Client: The target is the DUF1492 domain-containing protein from Bacillota.

Target sequence: MSPKAFLNRAFYINQRINSKVEQIASLNALANKVTTTYSQAPASGSHNNHKMEDIIIKIVAMEEDINSDIDELLDIKAEIIGAINAVENEEHRTILEKRYLSLESWEDIAADMNYGVRNVFILHGKALKSFVKAMESLQ

Starting binder: MKKFEKRLDEILKAMKEAGFNPRFVKILGKLLRNFLEEHPGDPEGEELFERILKILEEYIERRRRRR

Consultant: All structures and binding effects here are computed, and only experiments could confirm them.

Client: What does Leu32Phe do in the binder's second helix?

Consultant: It is predicted to bind more weakly than the starting design. Neither has a reliable placement on the target, so contacts cannot explain the difference.

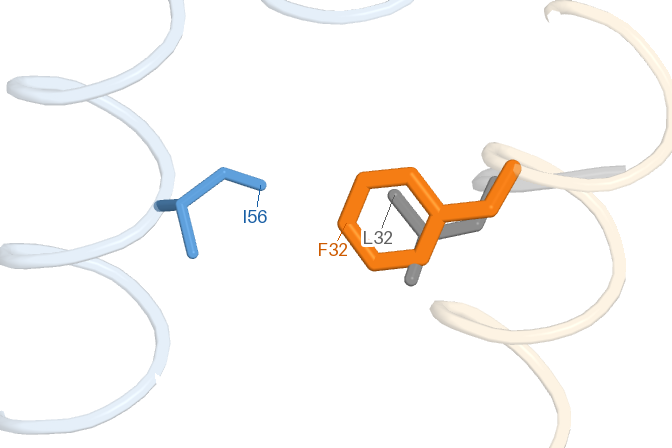
Leu32Phe near target Ile56, with the old side chain gray, the new one orange and target residues blue. Here and below, any dashes link polar atoms that lie close in one sampled model; the text goes by what most predictions agree on, which may be fewer bonds.

Client: And Leu56Asn, in the third helix?

Consultant: Computed binding goes down. Asparagine is more polar and less helix-friendly than leucine, which might matter, but the binding position remains uncertain.

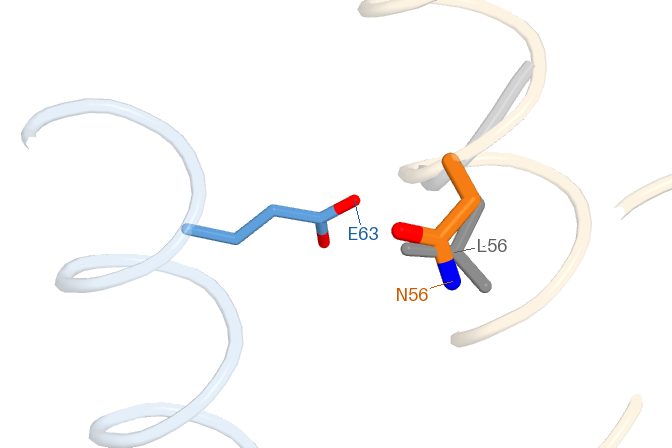
Leu56Asn near target Glu63, with the old binder overlaid on the new pose.

Client: What about Asn34Val in the second helix, with Glu44His and Arg51Lys in the third?

Consultant: The calculation disfavors this mutant. It has no dependable binding position either, and the three effects cannot be separated.

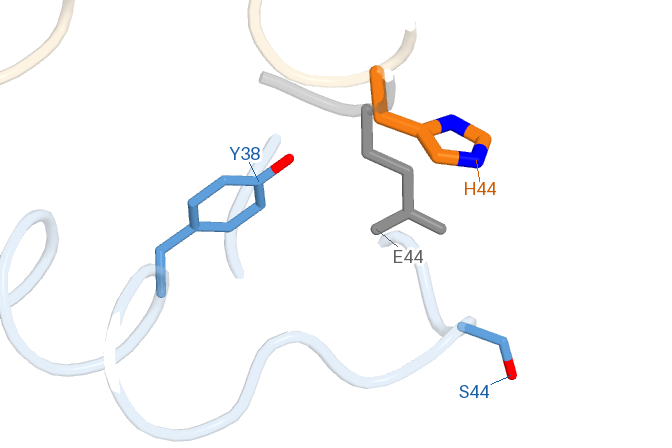
Glu44His with target Tyr38 and Ser44.

Client: How does Phe24Tyr fare in the second helix?

Consultant: It is predicted to destabilize the complex. The ring gains a hydroxyl, but with no trustworthy arrangement to inspect, the cause is unclear. The starting design remains the current lead.

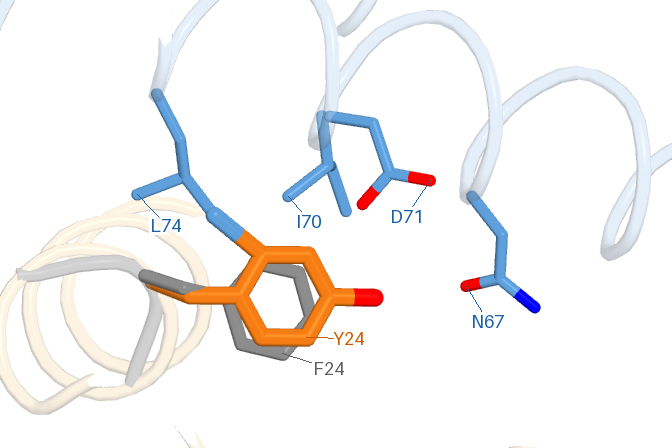
Phe24Tyr near target Asn67, Ile70, Asp71 and Leu74, with the old binder overlaid on the new pose.

Client: Suppose we combine Ile27Met, Glu38Ile and Arg65Ala?

Consultant: Computed binding goes up sharply, and all three enter the current lead. The binder now takes a defined position. On its second helix, Met27 rests against target Ile24 and Asn28, while Ile38 grazes target Thr35 and Ser39. Ala65, on the third helix, makes no consistent contact. Flexible methionine may fit its patch well, and losing the charge at 38 may ease burial, but no substitution can be credited individually.

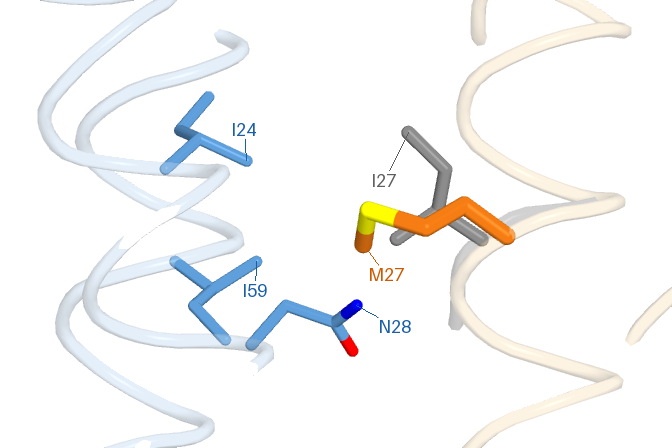
Ile27Met with target Ile24, Asn28 and Ile59.

Client: What happens with Leu48Asp, in the third helix?

Consultant: Computed binding is essentially unchanged, so Leu48 stays. The leucine lies against target Asn49, Met52 and Glu53, whereas aspartate keeps only Asn49. Elsewhere, binder Phe35 and Ile52 reach target Met52 and binder Leu32 reaches target Ile56, perhaps compensating, although binder Met27 and Leu31 lose some contact.

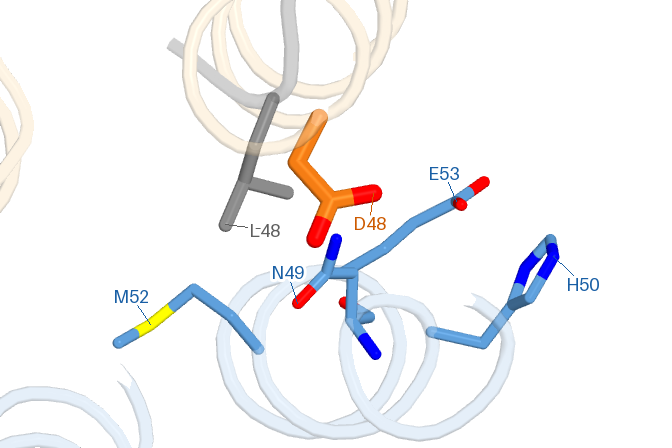
Leu48Asp with target Asn49, His50, Met52 and Glu53.

Client: And Leu31Asn, in the second helix?

Consultant: This mutant is predicted to bind more weakly. Leucine covers target Ala31 and Asn32, while asparagine instead hydrogen bonds to target Asn28. Binder Asn21 and Arg63 also gain polar links to target Glu63. These apparently fail to repay the lost nonpolar contact, plausibly because polar groups must give up water to pair.

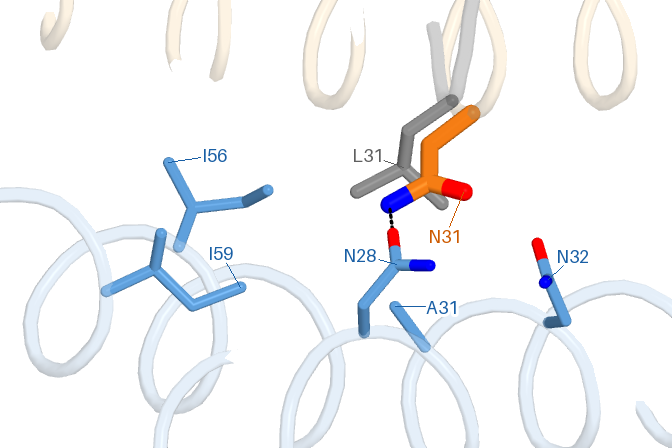
Leu31Asn with target Asn28, Ala31, Asn32, Ile56 and Ile59.

Client: What about His39Asn, in the loop after that helix?

Consultant: The calculation shows no real preference, and His39 stays. Both side chains sit against target Tyr38 and Ser39, suggesting that this contact doesn't require histidine's ring.

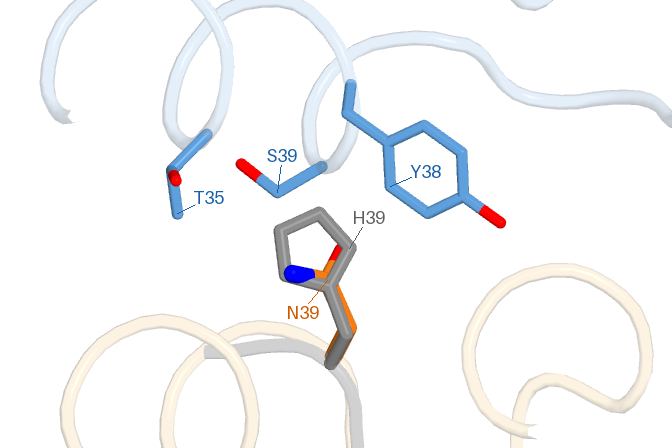
His39Asn with target Thr35, Tyr38 and Ser39.

Client: How does Leu48Phe compare?

Consultant: It is predicted to stabilize the complex and joins the current lead. Phenylalanine meets the same target residues as leucine, Asn49, Met52 and Glu53, but its broad ring may cover them better. Binder Leu28 and Leu32 also gain contact with target Ile56, binder Leu31 shifts from target Asn32 to Asn28, and some loop contacts disappear. Since aspartate was tolerated, the benefit may reflect overall fit more than a strict need for hydrophobicity.

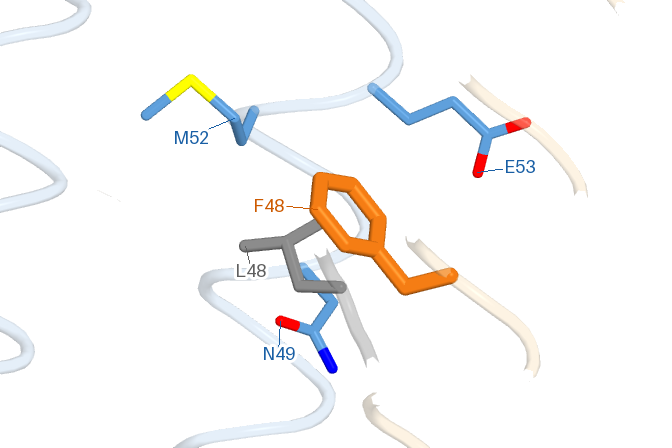
Leu48Phe with target Asn49, Met52 and Glu53.

Client: What if Phe24Glu, Ile38Met and Arg66Tyr come together?

Consultant: Computed binding drops steeply, and the binder loses its defined position. In the current lead, Phe24 nestles against target Ile59, Val60 and Glu63, Ile38 meets target Thr35, Tyr38 and Ser39, and Arg66 skims target Glu64 and Asn67. Glutamate at 24 would put negative charge beside nonpolar and acidic residues. That makes it a suspect, but the other substitutions could contribute.

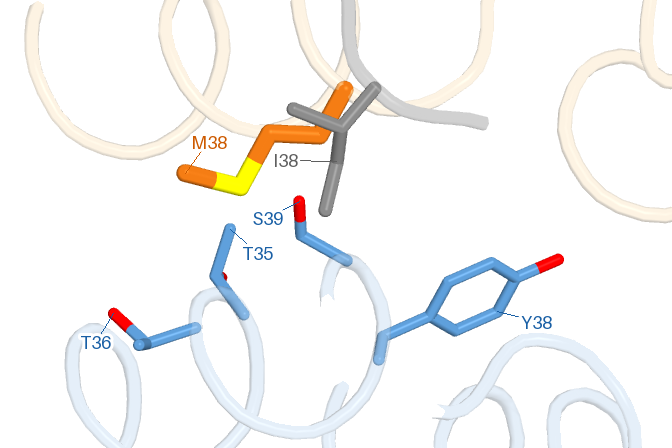
Ile38Met with target Thr35, Thr36, Tyr38 and Ser39.

Client: And Arg66Glu alone, at the end of the third helix?

Consultant: It is disfavored by the calculation. Arginine makes only light contact, but glutamate brings a negative charge close to target Glu64. Repulsion is the likely cost, even though the salt bridges rearrange: binder Arg62 pairs with target Glu64, and binder Arg63 switches from Glu64 to Glu63.

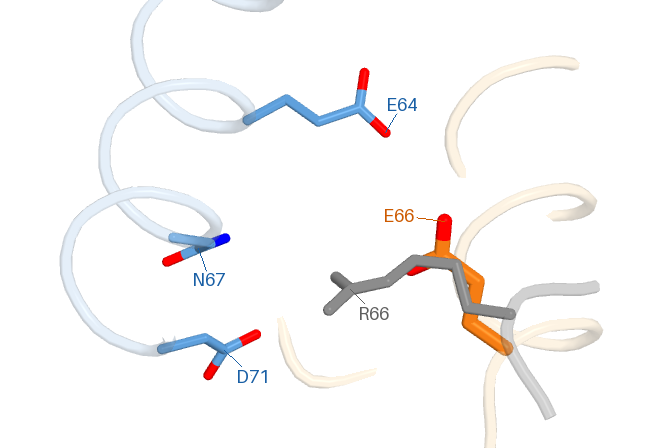
Arg66Glu with target Glu64, Asn67 and Asp71.

Client: What do Phe35Lys, Glu44Asp and Ile52Val do together?

Consultant: The mutant is predicted to bind far more weakly, and its placement becomes unreliable. In the current lead, Phe35 fits against target Thr35, Tyr38 and Met52, Glu44 brushes target Ser46 and Asn49, and Ile52 contacts target Glu53 and Ile56. Replacing a well-surrounded ring with charged lysine looks the most disruptive, though that is only an inference.

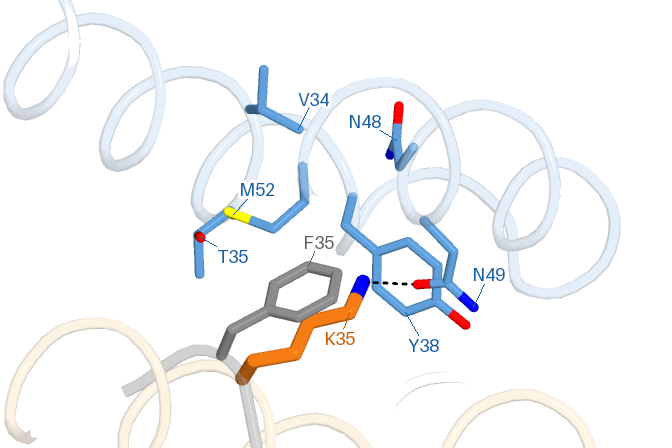
Phe35Lys with target Val34, Thr35, Tyr38, Asn48, Asn49 and Met52.

Client: What about Tyr59Ala, in the third helix?

Consultant: It is predicted to bind more tightly and becomes the current lead. Tyrosine presses against target Val60 and Glu64, which alanine hardly reaches. Binder Arg62 now forms the salt bridge to target Glu64 in place of Arg63, which meets target Asn67, and binder Phe20 gains target Glu63. Removing the ring may let these neighbors settle better, and alanine suits helices. The gain comes despite binder Phe24 and Leu28 losing contact with target Val60 and Ile56, respectively.

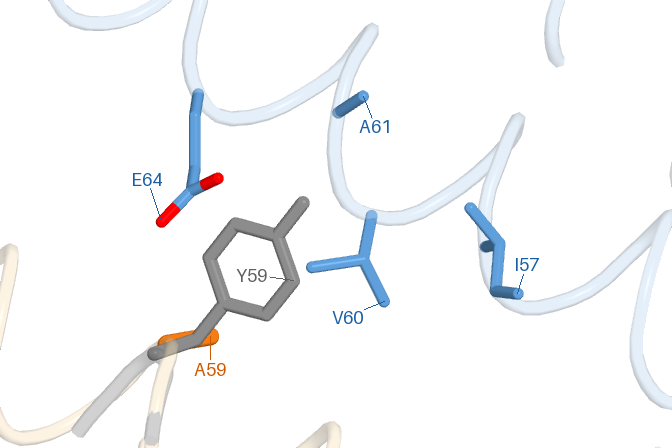
Tyr59Ala with target Ile57, Val60, Ala61 and Glu64.

Client: How about Asn21Arg, in the loop before the second helix, with Phe24His and Phe48Tyr?

Consultant: The calculation strongly disfavors them, and the binder shifts on the target. Arg21 turns a slight touch with target Glu63 into closer contact and a backbone hydrogen bond. His24 keeps target Glu63 but trades Ile59 for Ile24. Tyr48 reaches target Tyr38 and hydrogen bonds to the backbone of target Asn49 and Met52. Meanwhile binder Leu32 loses target Ile56, and binder Ile38 loses target Tyr38. The new hydrogen bonds may come at the expense of nonpolar fit, but no single substitution can be blamed.

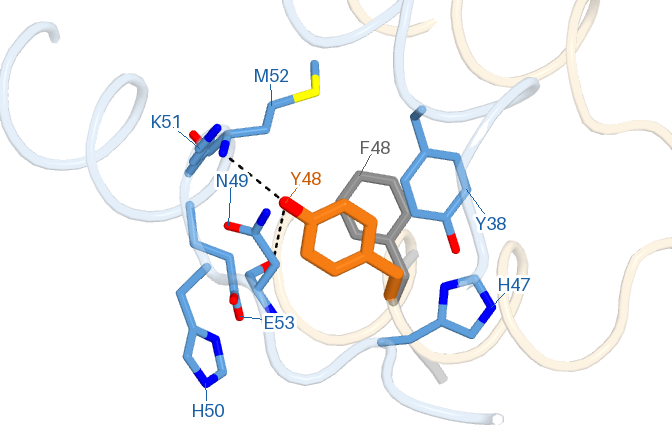
Phe48Tyr near target Tyr38, Asn49, Met52 and Glu53, with the old binder overlaid on the new pose.

Client: What does Ile52Val do by itself?

Consultant: Computed binding holds about level, and Ile52 stays. Isoleucine contacts target Glu53 and Ile56, while the shorter valine just brushes Ile56. This tolerance points toward Phe35Lys or Glu44Asp as the trouble in the earlier combination, although that mutant still carried Tyr59.

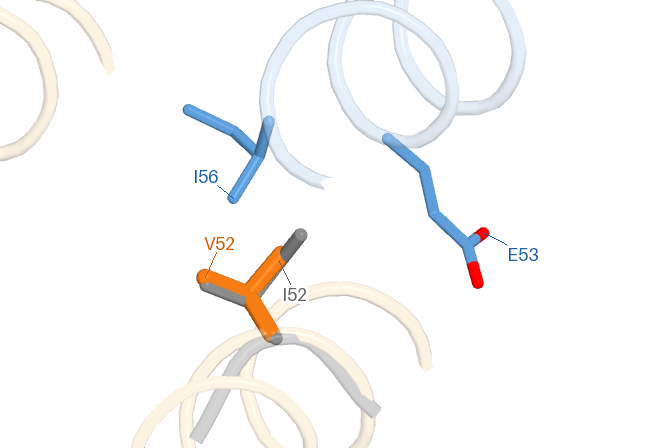
Ile52Val with target Glu53 and Ile56.

Client: And Ile55Val, a turn further along?

Consultant: It makes little predicted difference, so Ile55 is kept. Both branched side chains lean on target Ile57, and the extra carbon seems dispensable.

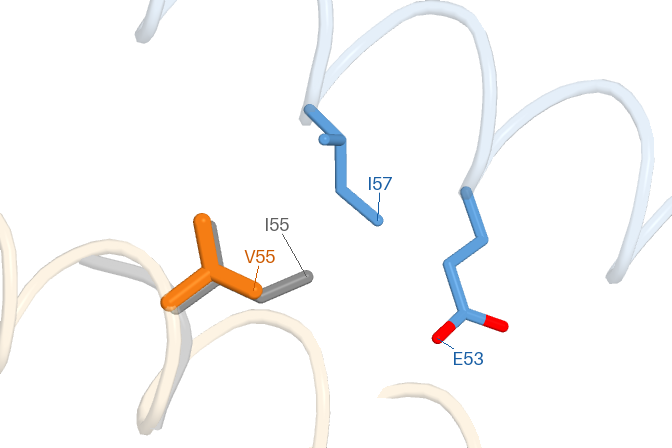
Ile55Val with target Glu53 and Ile57.

Client: Which design comes out best overall?

Consultant: The one carrying Ile27Met, Glu38Ile, Leu48Phe, Tyr59Ala and Arg65Ala. It is predicted to bind far more tightly than the starting design, with a confidently modelled interface.

Final binder: MKKFEKRLDEILKAMKEAGFNPRFVKMLGKLLRNFLEIHPGDPEGEEFFERILKILEEAIERRRARR

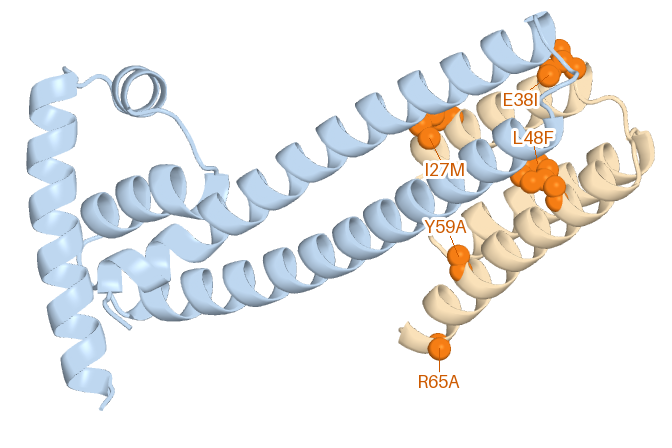
The final complex, with the target pale blue, the binder pale orange and side chains that differ from the start as orange spheres.

Client: What does this target want from a binder?

Consultant: The predictions favor a largely nonpolar face against its helices. On the binder's second helix, Phe24 covers target Ile59 and Glu63, Met27 meets target Ile24 and Asn28, Leu31 reaches target Asn28, Ala31 and Met52, and Leu32 meets target Ile56. Binder Phe35 and Ile38 share target Thr35 and Tyr38. On the third helix, phenylalanine is preferred at 48, against target Asn49, Met52 and Glu53, and alanine is preferred to tyrosine at 59. Valine can replace isoleucine at binder position 52 or 55, and asparagine can replace His39.

Positive charge suits the target's acidic residues: in the final model, binder Arg51, Arg62 and Arg66 pair with target Glu53, Glu64 and Asp71, respectively.

The predictions argue against negative charge at binder position 66 and against trading Leu31's nonpolar contact for a hydrogen bond. They also suggest keeping Phe24 and Phe35 rather than polar or charged replacements, though that evidence comes mostly from combined substitutions.